The target was a protein from Actinomycetota containing a HicB-like antitoxin domain, and the sequence used may represent only one domain of it. Its binding site combined a helix bearing both nonpolar and acidic side chains with neighbouring loops and strands.

Target sequence: MSGDQEIELIFEPQAEGGYSVYAPDLPGLHTQGEDMDDAFANAEEAVALYVEGLREDGESLDLGVIVRRRIKLPA

The binder was a 126-residue nanobody with this starting sequence: QVQLVESGGGLVQAGGSLRLSCAASGNLKGTNLVGWYRQTPGSQRELVATIQVIYGRAAGNTNYVDSVKGRFTISGDNAKNTVYLQMSSLKPEDTAVYYCNLEKFPSYDIPPDEYWGQGTQVTVSS

All structures and binding outcomes described here were computed, and none was measured. Numbering is sequential along each chain and follows no antibody scheme. Each step made replacements in the best binder so far, called the reference, and they were carried forward only where stated.

## Step 1: Positions 55, 57 and 109

The binder received glycine in place of Tyr55, serine in place of Arg57 and glycine in place of Asp109. Tyr55 had rested on target Tyr50, Gly53, Leu54 and Asp57, Arg57 had formed salt bridges with target Glu52 and Glu56, and Asp109 had no lasting contact. Predicted affinity fell sharply. No reliable complex emerged, plausibly because two large side chains holding the helix were gone.

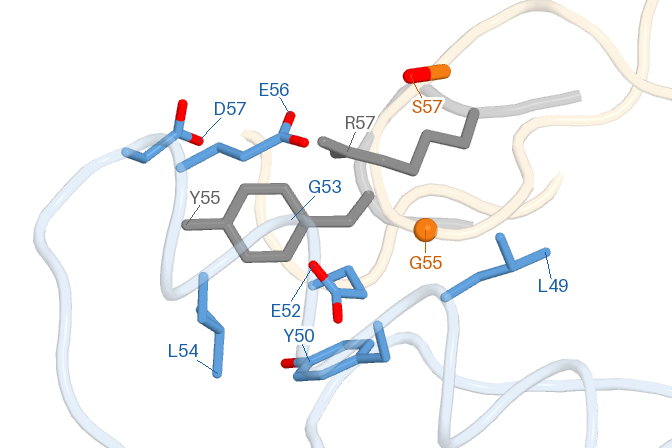
Glycine in place of Tyr55 and serine in place of Arg57 near target Tyr50 and Glu56, with old side chains gray, new ones orange and target residues blue. Here and below, any dashes link polar atoms that lie close in one sampled model; the description keeps to bonds found in a majority of the models.

## Step 2: Positions 30 and 57

This step put arginine in place of Gly30, which had only grazed the target, and lysine in place of the salt-bridging Arg57. Predicted affinity rose, and the variant became the reference. Arg30 lay against target Gly28, while Lys57 kept the bridge to target Glu56 but not Glu52. Added loop contact may have helped, although neither replacement was tested alone.

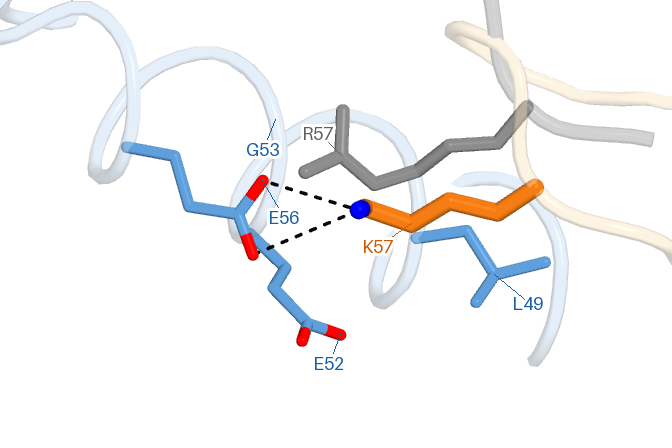
Lysine in place of Arg57 beside target Leu49, Glu52 and Glu56.

## Step 3: Positions 54, 55 and 105

Methionine in place of Ile54 was combined with arginine in place of Tyr55 and histidine in place of Phe105. Ile54 had touched target Ala46, Leu49 and Tyr50, Tyr55 the same helix, and Phe105 target Gly28 and His30. The set was predicted to diminish binding greatly. It gave no dependable pose, perhaps through disturbed helix packing.

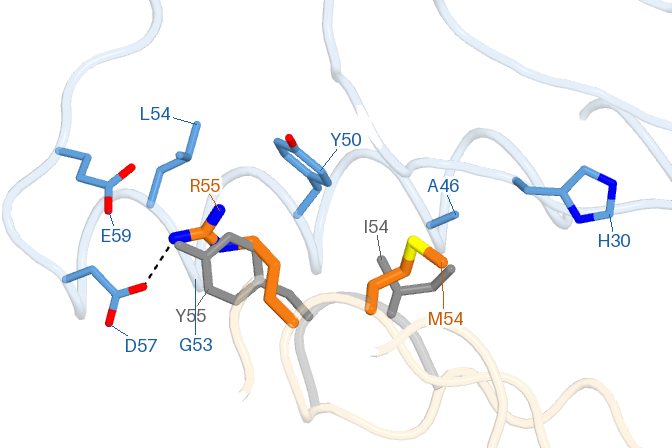
Arginine in place of Tyr55 and methionine in place of Ile54 near target Ala46, Tyr50 and Asp57.

## Step 4: Position 107

Arginine was tried in place of Ser107, which had contacted target Pro27. Predicted affinity was far lower. The binder could not be placed confidently, suggesting that a long, charged side chain fitted poorly beside this loop.

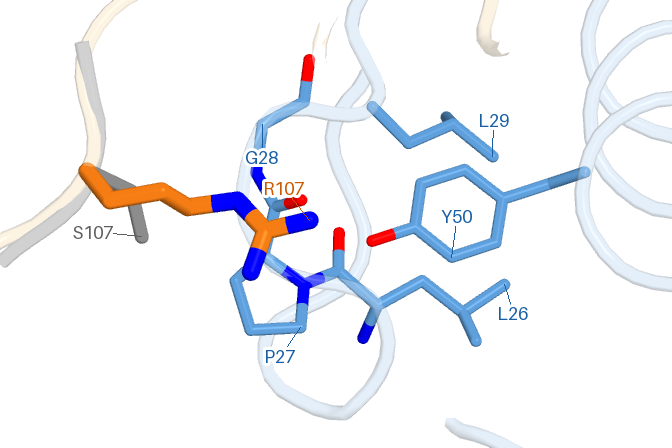
Arginine in place of Ser107, overlaid on the reference pose near target Pro27 and Gly28.

## Step 5: Positions 52, 103 and 108

The variant carried glutamate in place of Gln52, lysine in place of Glu103 and histidine in place of Tyr108. Gln52 had hydrogen-bonded to target Thr31 and the His30 backbone, while the other two made little or no contact. The combination was predicted to boost binding and became the reference. Binder Glu52 bonded to and packed against target Thr31, His108 reached target Tyr22, and Lys103 found no steady partner. Binder Lys29 also gained a salt bridge to target Asp57, and Arg30 added target Pro27 and Tyr50, so the benefit may have been distributed.

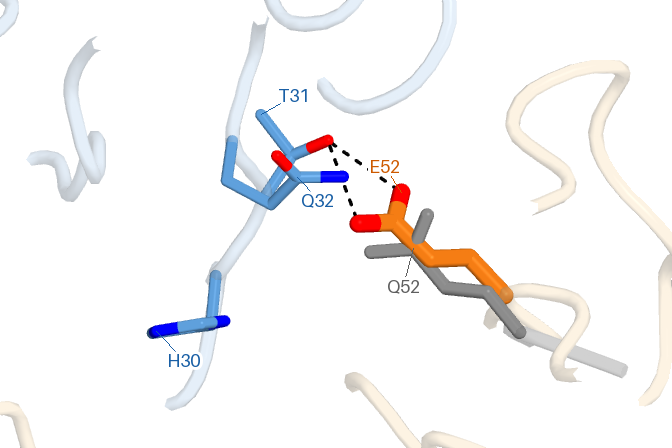
Glutamate in place of Gln52 beside target His30, Thr31 and Gln32.

## Step 6: Positions 30, 52 and 55

Histidine went in place of Arg30, aspartate in place of binder Glu52 and phenylalanine in place of Tyr55. The old residues' target partners had included Pro27, Thr31 and Glu59, respectively. Predicted affinity fell steeply, and no convincing pose remained. Shorter reach and loss of the tyrosine hydroxyl were both possible causes.

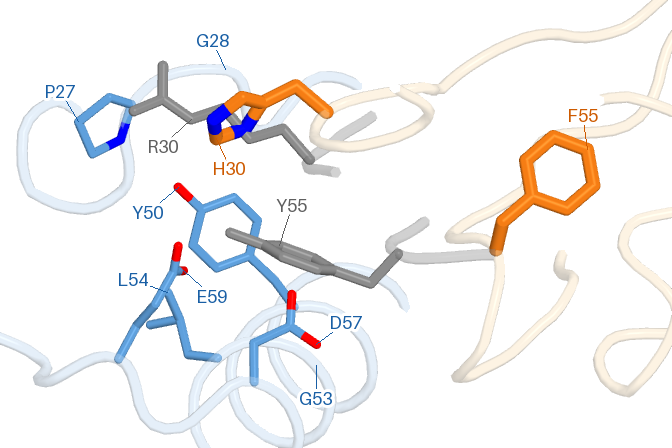
Phenylalanine in place of Tyr55 and histidine in place of Arg30, overlaid on the reference pose near target Pro27, Tyr50 and Glu59.

## Step 7: Position 31

Serine stood in place of binder Thr31, which had hydrogen-bonded to the target backbone at Gly28 and His30. This was predicted to be helpful and was carried into a new reference. Ser31 preserved those bonds and added contact with target Leu29. Removing a methyl group probably allowed a closer fit.

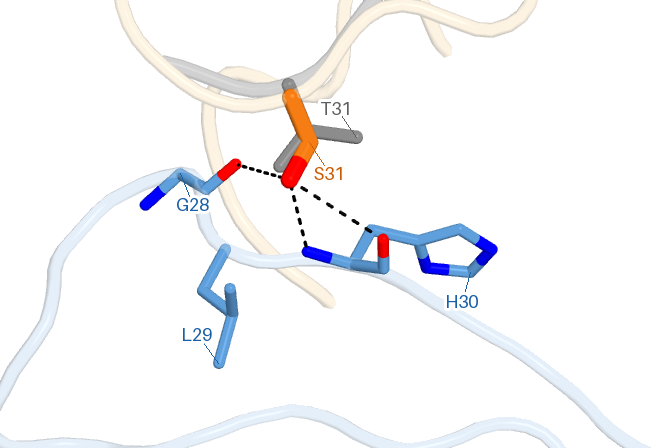
Serine in place of binder Thr31 against target Gly28, Leu29 and His30.

## Step 8: Positions 31 and 57

Glutamine in place of the loop-bound Ser31 accompanied arginine in place of Lys57, the partner of target Glu56. The pair was predicted to be very harmful. Gln31 lost the hydrogen bonds to target Gly28, whereas Arg57 kept the salt bridge. Crowding at position 31 seemed the likelier cause.

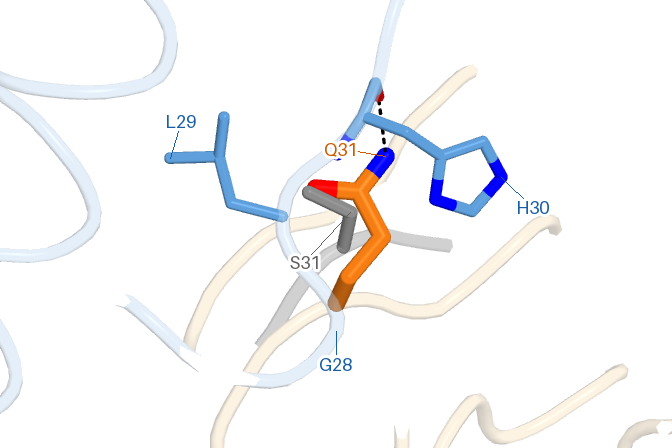
Glutamine in place of Ser31 beside target Gly28, Leu29 and His30.

## Step 9: Positions 105 and 106

The binder took methionine in place of Phe105, which had leaned on target His30, and isoleucine in place of Pro106, which had skimmed target Gly28. Predicted affinity was essentially unchanged, and the reference stood. Both new residues reproduced the old contacts, suggesting that an aromatic ring was dispensable at 105.

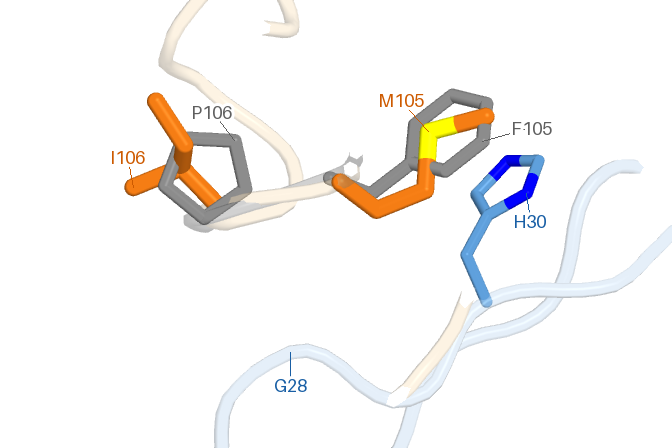
Methionine in place of Phe105 and isoleucine in place of Pro106 near target Gly28 and His30.

## Step 10: Positions 31, 52 and 54

This step introduced threonine in place of Ser31, glutamine in place of binder Glu52 and valine in place of Ile54, residues that had met the target's loop, strand and helix, respectively. Predicted affinity was much lower. Binder Thr31 lacked serine's contact with target Leu29 and its backbone-to-backbone bond with Gly28, while Val54 kept isoleucine's partners. Undoing step 7 probably contributed.

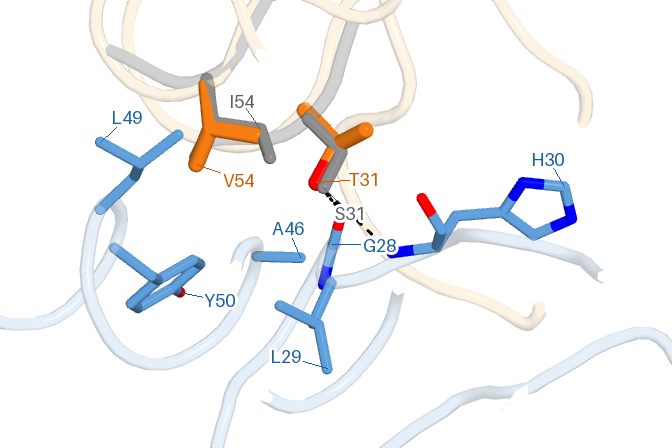
Threonine in place of Ser31 and valine in place of Ile54 near target Gly28, Leu29 and Leu49.

## Step 11: Position 55

Aspartate was put in place of Tyr55, which had spanned target Tyr50, Gly53, Leu54 and Asp57 and hydrogen-bonded to Glu59. The replacement was predicted to diminish binding. Asp55 touched only target Gly53, and was probably both too small to cover the helix and unsuited to its acidic end.

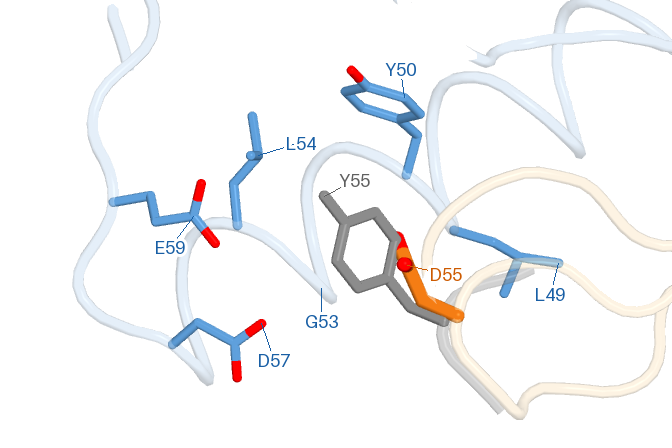
Aspartate in place of Tyr55 near target Gly53, Asp57 and Glu59.

## Step 12: Positions 31, 105 and 108

Valine in place of Ser31 came with glutamine in place of Phe105 and tryptophan in place of His108. Ser31 and Phe105 had contacted target His30, and His108 had hydrogen-bonded to target Tyr22. Predicted affinity fell a long way. Without a trustworthy pose the cause was uncertain, although valine lacks serine's bonding hydroxyl.

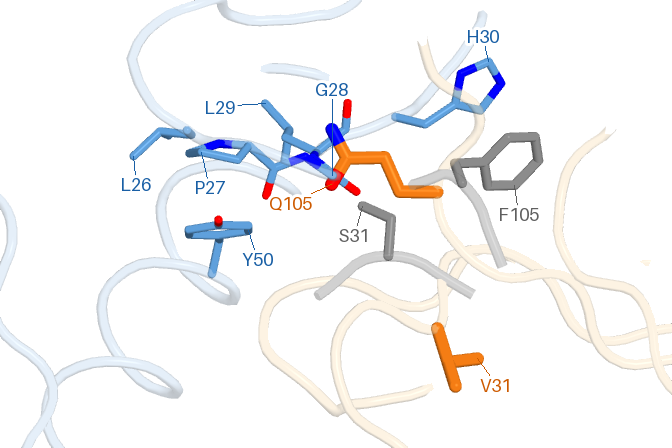
Valine in place of Ser31 and glutamine in place of Phe105, overlaid on the reference pose near target Gly28 and His30.

## Step 13: Positions 52 and 54

The variant had alanine in place of binder Glu52, the partner of target Thr31, and valine in place of the helix-facing Ile54. Together they were predicted to be harmful. Ala52 made no sustained contact, and although Val54 retained its partners, binder Tyr55 lost target Asp57. The missing strand contact may explain part of the loss.

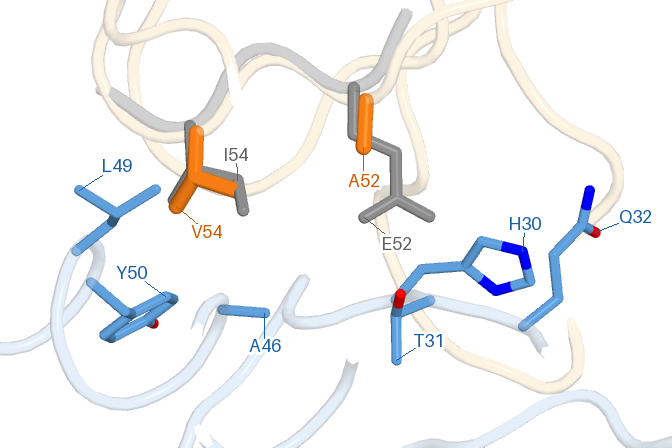
Valine in place of Ile54 and alanine in place of binder Glu52 near target Thr31 and Leu49.

## Step 14: Position 59

Lysine went in place of Ala59, which had brushed target Glu45 and Leu49. Predicted affinity fell sharply. Lys59 formed a salt bridge with target Glu45, but binder Gly60 and Asn61 lost their hydrogen bonds to target Glu45 and Thr31, respectively. The added bulk apparently disrupted more than the charge pair repaid.

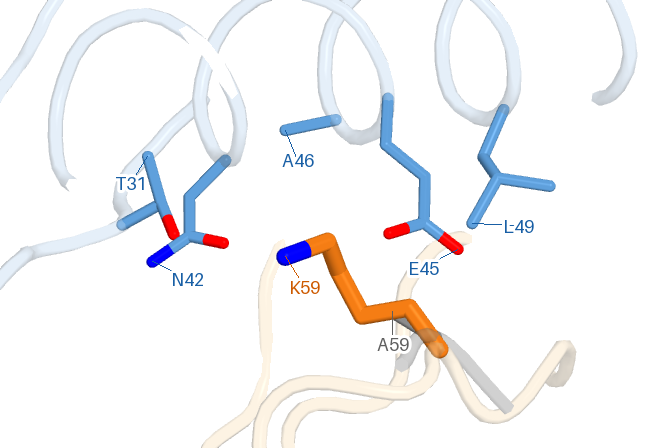
Lysine in place of Ala59 beside target Glu45, Ala46 and Leu49.

## Step 15: Position 52

Serine was tested in place of binder Glu52, which had hydrogen-bonded to target Thr31. Predicted affinity was lower. Ser52 scarcely reached target Thr31 and Gln32, implying that a polar group needed sufficient length here.

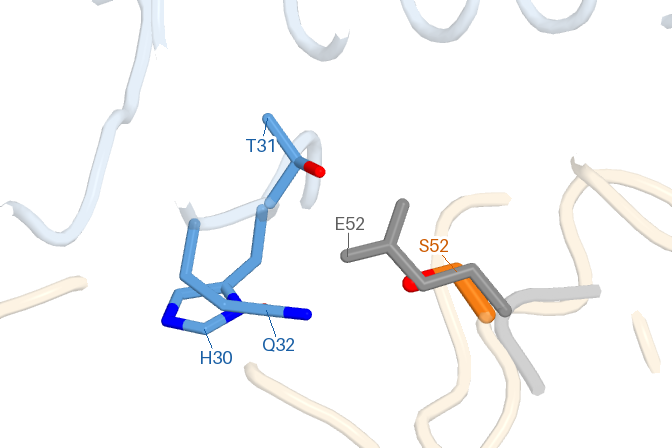
Serine in place of binder Glu52 near target Thr31 and Gln32.

## Step 16: Positions 54 and 105

Leucine in place of Ile54 was paired with tyrosine in place of Phe105, altering contacts with the target's helix and His30. The pair was predicted to diminish binding severely. Leu54 lost target Tyr50 and binder Lys29 its bridge to target Asp57, while Tyr105 still met His30. Isoleucine's branching may suit the helix better, though this was not isolated.

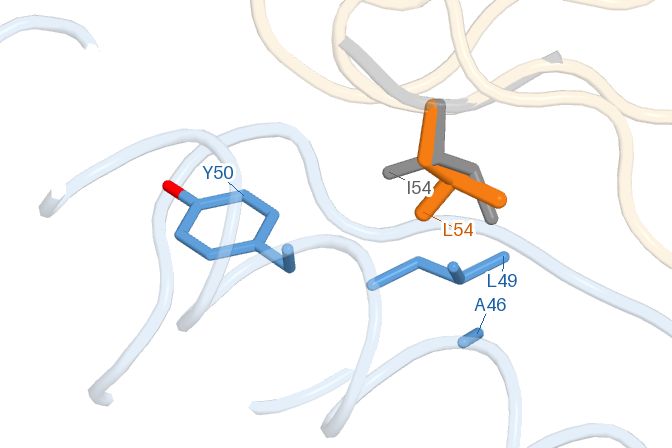
Leucine in place of Ile54 near target Ala46, Leu49 and Tyr50.

## Step 17: Positions 52 and 105

The binder received tyrosine in place of its Glu52 and histidine in place of Phe105, whose target partners had been Thr31 and His30. The combination was predicted to be harmless but no better, and was not kept. Tyr52 lay along target His30, Thr31 and Gln32 and hydrogen-bonded to His30, which binder His105 also touched. Reach seemed to matter more than charge at 52.

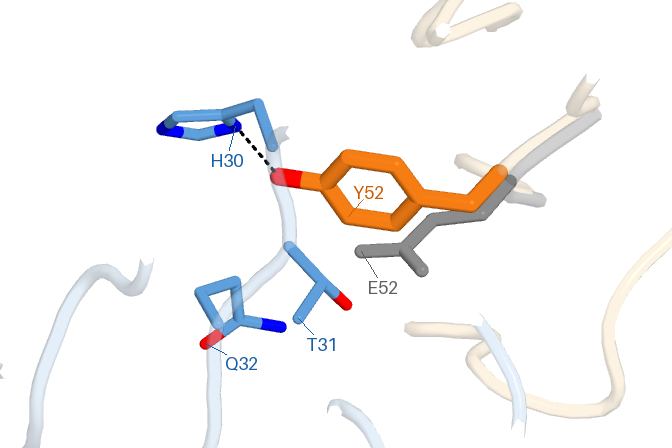
Tyrosine in place of binder Glu52 along target His30, Thr31 and Gln32.

## Step 18: Positions 30 and 55

Phenylalanine in place of Arg30 and arginine in place of Tyr55 changed two residues that had touched target Tyr50. Predicted affinity fell. Phe30 lost that contact, while Arg55 formed salt bridges with target Asp57 and Glu59 but left Gly53. Charge pairing apparently did not offset the lost packing.

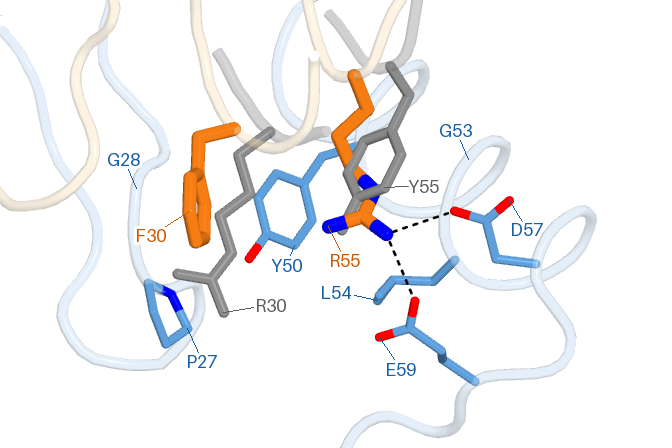
Arginine in place of Tyr55 and phenylalanine in place of Arg30 near target Tyr50, Asp57 and Glu59.

## Step 19: Position 108

Glutamate stood in place of His108, which had stacked against or otherwise packed with target Tyr22 and hydrogen-bonded to it. This was predicted to be harmful. Glu108 had no stable partner, and binder Arg30 lost target Pro27 and Tyr50, suggesting that histidine had helped seat the wider interface.

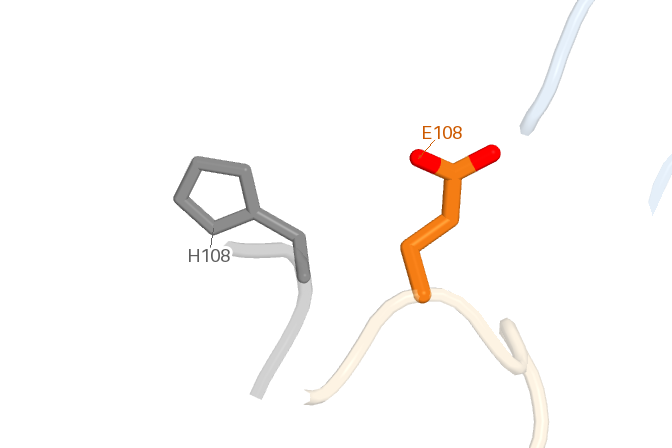
Glutamate in place of His108, with the old binder overlaid on the new pose and no target residue near enough to draw.

## The resulting design

The best design came from step 7, with predicted affinity far higher than at the start and a confidently modelled interface. It had acquired Arg30, Ser31, Glu52, Lys57, Lys103 and His108.

Final sequence: QVQLVESGGGLVQAGGSLRLSCAASGNLKRSNLVGWYRQTPGSQRELVATIEVIYGKAAGNTNYVDSVKGRFTISGDNAKNTVYLQMSSLKPEDTAVYYCNLKKFPSHDIPPDEYWGQGTQVTVSS

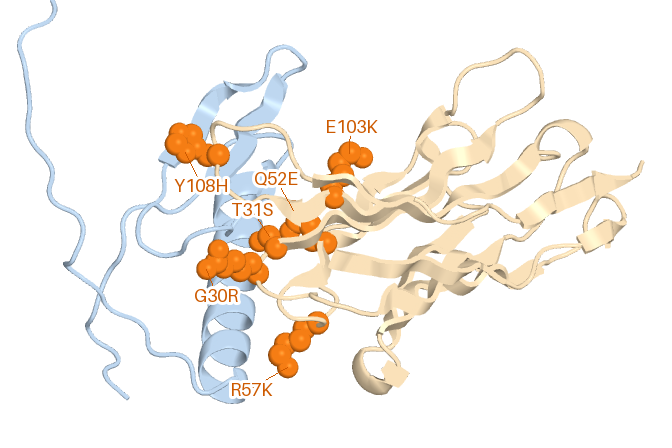
The final complex, with the target pale blue, the binder pale orange and side chains that differ from the start as orange spheres.

Against the target helix, the predictions favored binder Ile54 and Tyr55 for packing, flanked by Lys29 and Lys57 pairing with acidic residues. Along the loop and strands, they favored arginine at binder position 30, a small hydrogen-bonding serine at 31, a side chain at 52 long enough to reach target Thr31, and histidine at 108 against target Tyr22. Position 105 appeared more tolerant, and the evidence for 30, 54 and 57 came only from combined replacements. The predictions disfavored long basic residues at binder positions 59 and 107, acidic ones at 55 and 108, and new salt bridges gained at the expense of existing packing or hydrogen bonds.